Biochemist: The target is a cyclic nucleotide-binding domain-containing protein from Thalassiosira oceanica.

Target sequence: MVQKRVQKKDADAIYFLGLKHYFGELGLTKDISRVIELFTQAAELGSVKAHHKLGLVYYTGNGVKEDKSRGIHHWQQAAMKGNVESRHILGAAEHDNGNHQLAVQHWMISAKIGEQDSLNCIKELFMEGHATKAQYTEALLGYRDAVEEMKSSQREEAERLGI

Starting nanobody, numbered sequentially: QVQLAETGGGLVQPGGARTLSCAASESVTSMSAMGWYRQAPGKPRELVAEIYRGGYTDYGDSLKGRFTISRDNAANTVNLQMNNLAPEDTALYYCNAGKEENGRLVGYWGQGTQVTVSS

The two are predicted to dock like this:
Amino acid sequence: MVQKRVQKKDADAIYFLGLKHYFGELGLTKDISRVIELFTQAAELGSVKAHHKLGLVYYTGNGVKEDKSRGIHHWQQAAMKGNVESRHILGAAEHDNGNHQLAVQHWMISAKIGEQDSLNCIKELFMEGHATKAQYTEALLGYRDAVEEMKSSQREEAERLGI
Amino acid sequence: QVQLAETGGGLVQPGGARTLSCAASESVTSMSAMGWYRQAPGKPRELVAEIYRGGYTDYGDSLKGRFTISRDNAANTVNLQMNNLAPEDTALYYCNAGKEENGRLVGYWGQGTQVTVSS
């Protein structure tokens, strides 16, 4: 228990230091090699945010040579840990590569967690003829259920607190 | 050398909306990424939103949905639409751009524009 909390604090601190190098706060020099090193270390220690950011950096070639498959790998790691933004962006990346059914698969997962942008993207593919009515209906119903579940949890918490 | 100029700040009532605009002295399409950061008094500077090559975006925690970043190539600006503003959104908002120069990512900052949400 204590070791896991120390590792998480270390991961968050290392990620934060990487961000400082990334945009030069605290007088740190902009050194993309150091940024990548710090984000990679944070990701190895379990930082979901570091995986997500590394995905963006490698996939778009932001200060490094573009490496789309390495970017996708990092986003897959973050998405497996529940990062909704990484799941959505995996869908966007598949769509950008013309892989419409793989894009729907990713967006279905994030739409069912309540990500409205993912639902909208499936709707657009349906309107374009690249997703089926059944796929859009499944996403819409899953999105609705997720939104209703969030409302129920908020009410349960209010009842627990006596509000 | 890239120069960035923010506009759109000011005083706004709670629940209100604002659009911030960042004009660049070079083409916004030549940047590897552009974005908005904010710093409230006594707090560290934090990411608000970034837009990358290819139109991929990243947002600060819990800001997606309320805040939307976009690139306007015709106007040569990067814009931040902010909706449902609350007092905790009060901060100095900075435009940032990253440009690859000689194999390195060089960062550029604007002077910042103040957004103040009355309490």
């Amino acid at each position: 228990m204590v070791q896991k909390r120390v590792q998480k604090k270390d991961a968050d601190a290392i990620y934060f230091l990487g961000l400082k190098h990334y945009f030069g706060e605290l007088g740190l020099t902009k050194d993309i090699s150091r940024v990548i090193e710090l984000f990679t270390q944070a990701a190895e220690l379990g930082s979901v945010k570091a995986h997500h950011k590394l995905g963006l950096v490698y996939y778009t070639g932001n200060g490094v040579k573009e490496d789309k498959s390495r970017g996708i790998h990092h986003w897959q790691q973050a998405a497996m840990k529940g990062n909704v933004e990484s799941r959505h962006i995996l869908g966007a990346a598949e769509h950008d590569n013309g892989n419409h059914q793989l894009a729907v698969q990713h967006w279905m997962i994030s739409a069912k967690i309540g990500e409205q942008d993912s639902l909208n993207c499936i709707k657009e593919l349906f309107m374009e003829g690249h997703a089926t009515k059944a796929q859009y209906t499944e996403a819409l119903l899953g999105y609705r259920d997720a939104v209703e579940e969030m409302k129920s949890s908020q009410r349960e918490e209010a009842e627990r607190l006596g509000i | 050398q890239v120069q960035l100029a923010e506009t759109g700040g000011g005083l706004v009532q709670p629940g209100g909306a604002r659009t911030l605009s960042c004009a660049a002295s070079e083409s916004v399409t030549s940047m590897s990424a552009m974005g908005w950061y904010r710093q409230a008094p006594g707090k560290p500077r934090e990411l608000v939103a970034e837009i990358y090559r290819g139109g991929y975006t990243d947002y600060g925690d819990s800001l997606k949905g309320r805040f939307t970043i976009s690139r306007d190539n015709a106007a040569n600006t990067v814009n931040l639409q902010m909706n449902n503003l609350a007092p905790e959104d009060t901060a100095l908002y900075y435009c940032n751009a990253g440009k690859e120069e000689n194999g390195r990512l060089v960062g550029y900052w604007g002077q910042g524009t103040q957004v103040t949400v009355s309490s």

Structural biologist: All structures and outcomes here are computed, not measured by experiment.

Biochemist: Are L105T and G107I together likely to strengthen binding?

Structural biologist: Yes, the prediction improves. In CDR3, T105 keeps leucine's contact with target G63, hydrogen-bonds to its backbone and reaches I32. Where glycine only grazed target K30, I107 packs against Y22, T29 and I32, with a backbone hydrogen bond to T29. Both carry forward, though neither can take sole credit.

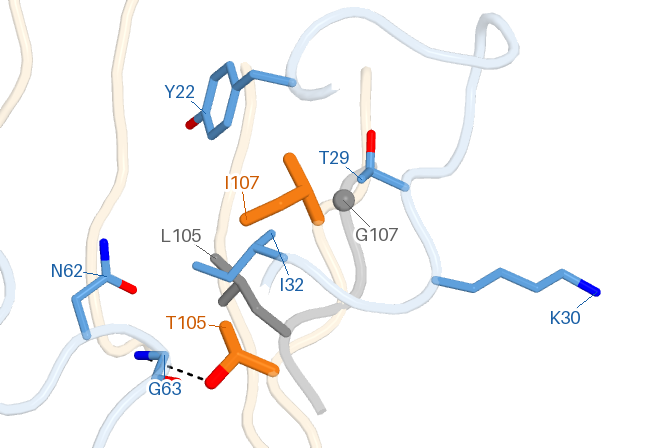
L105T and G107I near target Y22, T29, I32 and G63, with old side chains gray, new ones orange and target residues blue. Dashes in these pictures mark polar contacts in a single prediction; the text goes by what most predictions agree on, which may be fewer bonds.

Biochemist: Can I order V106A without worrying about losing binding?

Structural biologist: No, predicted binding drops. Valine rests against target K30, whereas alanine just brushes T29. Neighboring I107 also loses its backbone bond, so valine may help position CDR3.

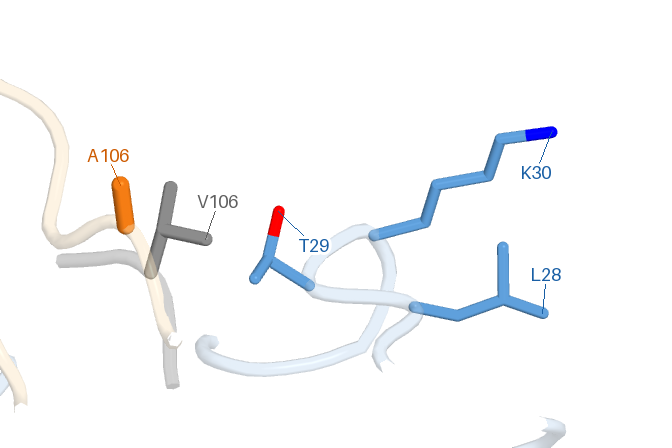
V106A near target L28, T29 and K30.

Biochemist: Is the I107S variant a poorer binder than the running best?

Structural biologist: Yes, it is predicted to be poorer. Small, polar serine contacts only target K30, giving up isoleucine's packing against Y22, T29 and I32 and its backbone bond.

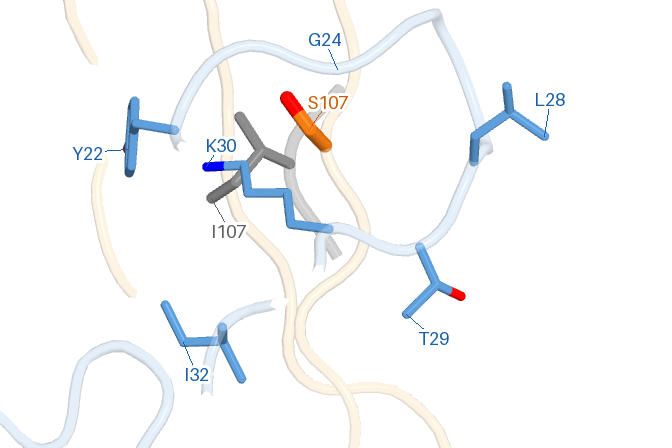
I107S near target Y22, K30 and I32.

Biochemist: Is A33L beneficial, detrimental or neutral?

Structural biologist: Beneficial, as modelled. In CDR1, alanine hardly reaches target N62, while the longer leucine lies against it. That plausibly outweighs binder S32 losing its own packing there. L33 joins the running best.

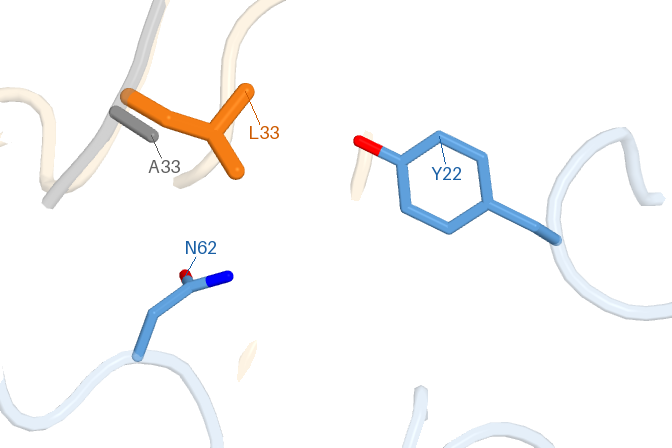
A33L near target Y22 and N62.

Biochemist: Is Y108R likely to strengthen binding?

Structural biologist: No, the model suggests it weakens it. Both side chains touch target L28 from CDR3, but binder V106 loses its contact there. An aromatic ring may suit that leucine better than a flexible, charged chain.

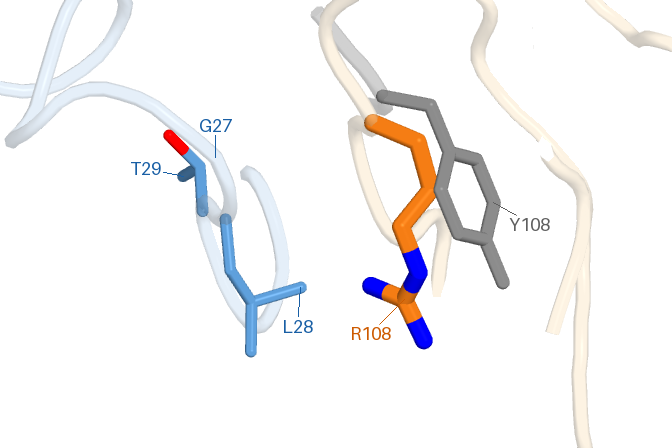
Y108R near target G27, L28 and T29.

Biochemist: Can I safely order R53Y with Y56L?

Structural biologist: No, predicted binding falls sharply. In CDR2, arginine's hydrogen bond to the target T60 backbone gives way to a glancing tyrosine contact. Binder L56 keeps target Y59 and reaches W75, but loses I89 and has no hydroxyl for D96. The blame can't be divided between them.

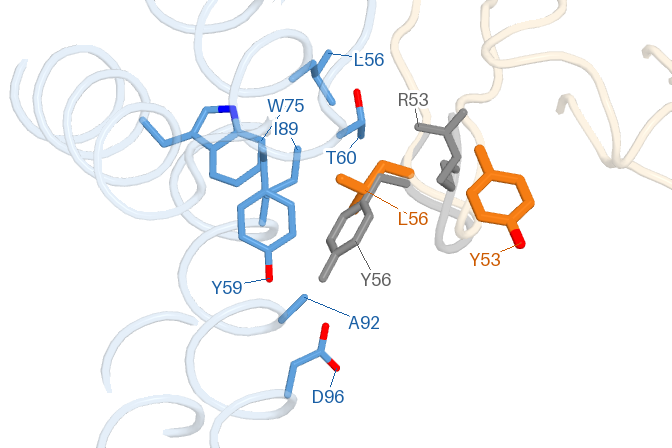
R53Y and Y56L near target Y59, T60, I89 and D96.

Biochemist: Is the variant with D58Y and Y108R a poorer binder than the running best?

Structural biologist: Yes, far poorer in prediction, with no reliable placement on the target. In CDR2, D58 had hydrogen-bonded to target H52, formed a salt bridge with K53 and touched L56. Y108R alone was milder, so removing that charge probably adds harm.

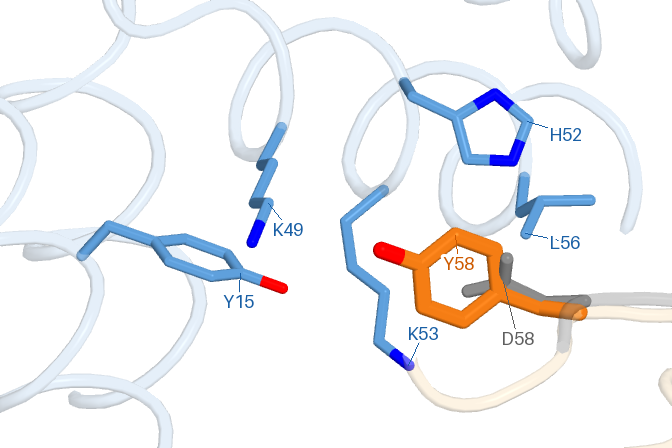
D58Y near target H52, K53 and L56.

Biochemist: Which label fits I107N: beneficial, detrimental or neutral?

Structural biologist: Strongly detrimental, by prediction. Asparagine hydrogen-bonds to the backbones of target F23 and G27 and touches K30, but abandons Y22, T29 and I32. Polar bonds apparently can't replace that packing.

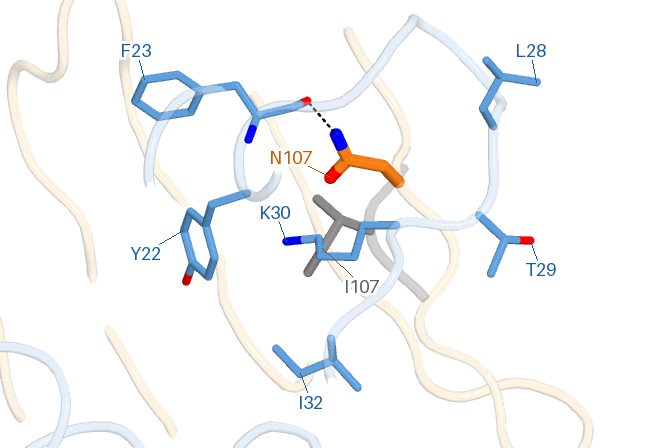
I107N near target Y22, F23, K30 and I32.

Biochemist: Is Y108A likely to strengthen binding?

Structural biologist: No, weaker binding is expected. Alanine loses target L28, as does binder V106, and hydrogen bonds from binder E50 and I107 disappear. The tyrosine may brace its surroundings.

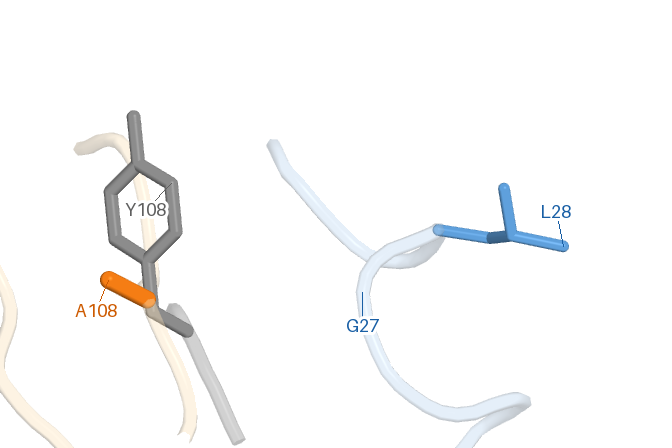
Y108A near target G27 and L28.

Biochemist: Can I order Y56D without risking binding?

Structural biologist: No, a large loss is predicted, and the model can't settle on a bound arrangement. Tyrosine lay against target Y59 and I89 and hydrogen-bonded to D96. Aspartate lacks the ring and could repel that acid.

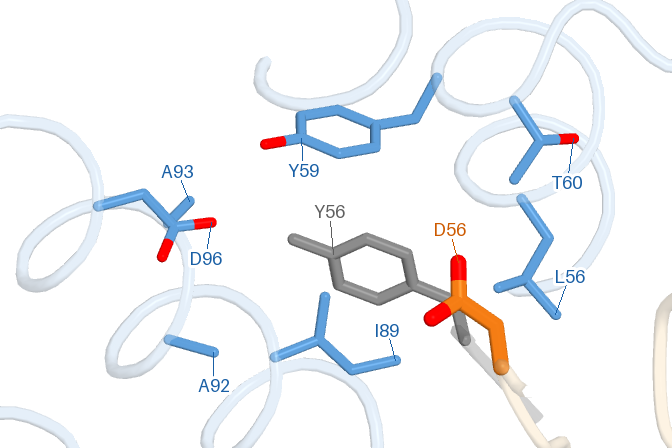
Y56D near target Y59, I89 and D96.

Biochemist: Does I107L make a poorer binder than the running best?

Structural biologist: Yes, a much poorer one, as computed. Leucine keeps target Y22 but loses T29 and I32, and its backbone bond moves to K30. Binder V106 and Y108 both leave target L28. Isoleucine's branching seems to matter beyond its hydrophobicity.

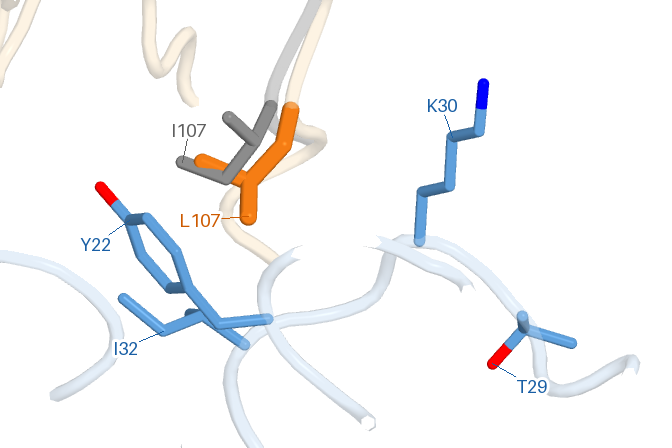
I107L near target Y22, T29, K30 and I32.

Biochemist: How would you label L33F with Y56S?

Structural biologist: Highly detrimental in the model, which finds no convincing complex. Phenylalanine might crowd target N62, where leucine fitted, and serine is probably too short to span Y59, I89 and D96. Either could be responsible.

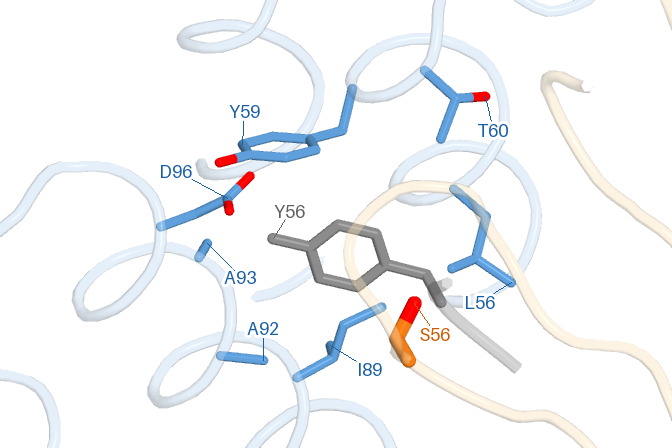
Y56S near target Y59, I89 and D96.

Biochemist: With L33 now in place, is I107S likely to strengthen binding?

Structural biologist: No, it is predicted to weaken it greatly. Serine again trades isoleucine's contacts for target K30 alone. This time binder V106 and Y108 also lose target L28, and W109 loses Y22, suggesting a wider shift.

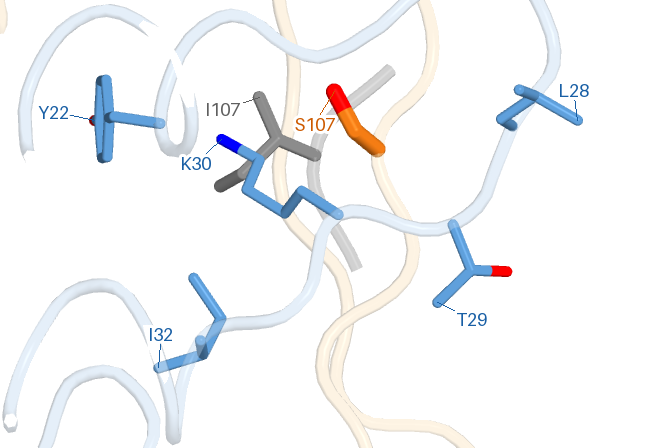
I107S near target Y22, L28, K30 and I32.

Biochemist: Can I order R104E without losing binding?

Structural biologist: Yes, predicted binding holds about steady. This CDR3 arginine forms a salt bridge with target D31, while glutamate makes no lasting contact. The bridge apparently contributes little, and the running best keeps R104.

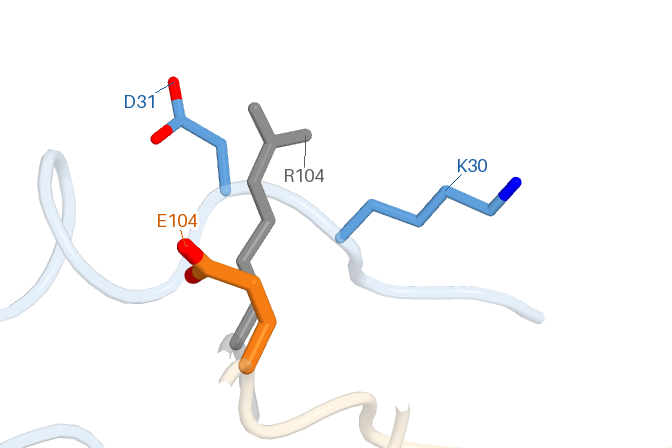
R104E near target K30 and D31.

Biochemist: Is the Y52F variant poorer than the running best?

Structural biologist: Yes, the computed binding is far poorer. Both rings in this CDR2 position contact target L56, T60 and N62, so local packing doesn't explain it. Elsewhere, binder R53 and W109 lose hydrogen bonds and I107 loses target I32. The hydroxyl may matter indirectly.

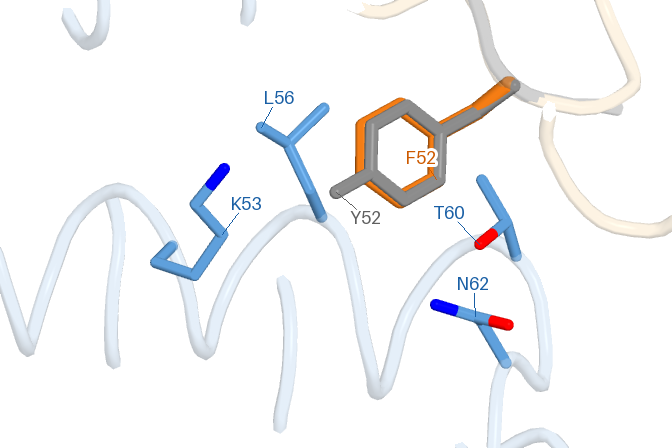
Y52F near target L56, T60 and N62.

Biochemist: Is G98D beneficial, detrimental or neutral?

Structural biologist: The prediction is beneficial. Glycine offered no stable contact, while this CDR3 aspartate packs against target Y22 and hydrogen-bonds to both Y22 and N62. Binder I107 gains a backbone bond to target K30. These gains seem to outweigh hydrogen bonds lost by binder E50, R53 and T105. D98 carries forward.

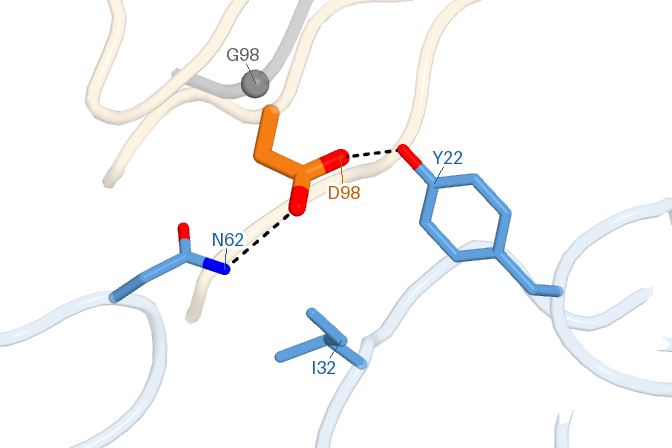
G98D near target Y22, I32 and N62.

Biochemist: Is Y52R likely to strengthen binding?

Structural biologist: No, much weaker binding is predicted. Arginine retains tyrosine's packing partners and adds hydrogen bonds to target Y22, T60 and N62. However, binder S32, Y37 and R45 lose packing against target N62, Y22 and F23, respectively. As with phenylalanine, the cost may lie in disturbing other contacts.

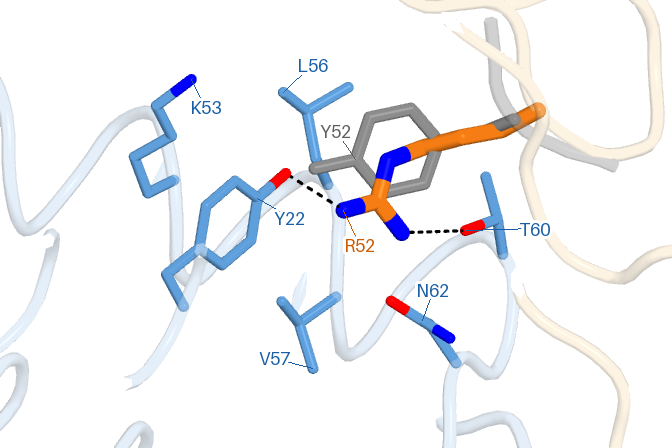
Y52R near target Y22, L56, T60 and N62.

Biochemist: Can I order I107A without worrying about binding?

Structural biologist: No, binding is expected to drop. Alanine merely skims target K30, losing the backbone bond there and the packing against Y22 and I32. New contacts from binder L33, Y52 and D98 apparently don't compensate.

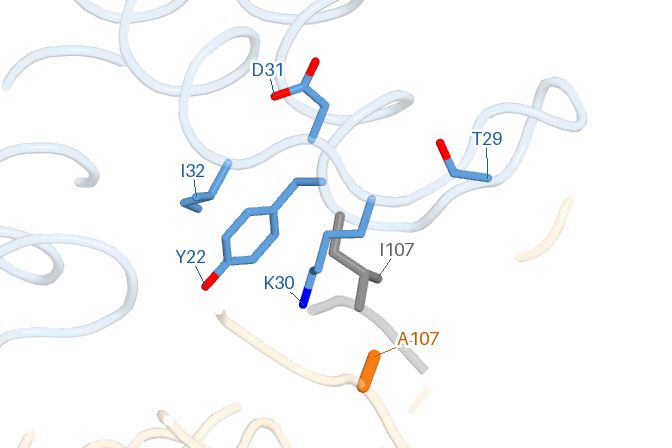
I107A near target Y22, K30 and I32.

Biochemist: Which design is best overall?

Structural biologist: The one carrying A33L, G98D, L105T and G107I. Its interface is confidently modelled, and its predicted binding is far better than the starting design's.

Its sequence: QVQLAETGGGLVQPGGARTLSCAASESVTSMSLMGWYRQAPGKPRELVAEIYRGGYTDYGDSLKGRFTISRDNAANTVNLQMNNLAPEDTALYYCNADKEENGRTVIYWGQGTQVTVSS

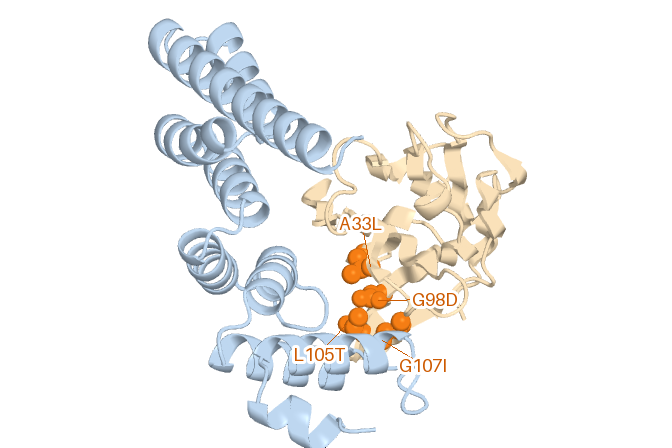
The final complex, with the target pale blue, the binder pale orange and changed side chains as orange spheres.

Biochemist: What does this target want from a binder?

Structural biologist: The predictions favor close packing around target Y22, F23 and I32. Binder position 107 prefers isoleucine over smaller or polar residues, and even over leucine. It works alongside T105, V106 and aromatic Y108, while framework Y37, R45 and W109 cover target F23. Aspartate at binder 98 links target Y22 and N62. Leucine is favored over alanine at binder 33, although its N62 contact doesn't persist in the final model.

In CDR2, the predictions favor tyrosine at 52, against target L56, T60 and N62, and at 56, against target Y59, I89 and D96. Binder E50 and D58 supply negative charge for target K53. Framework D61 pairs with target K49, and K64 with target E85, E115 and D117, though neither is varied here. Binder 104 tolerates charge reversal.

The models argue against replacing those tyrosines, shrinking binder positions 106 to 108, or giving up fitted packing for extra hydrogen bonds.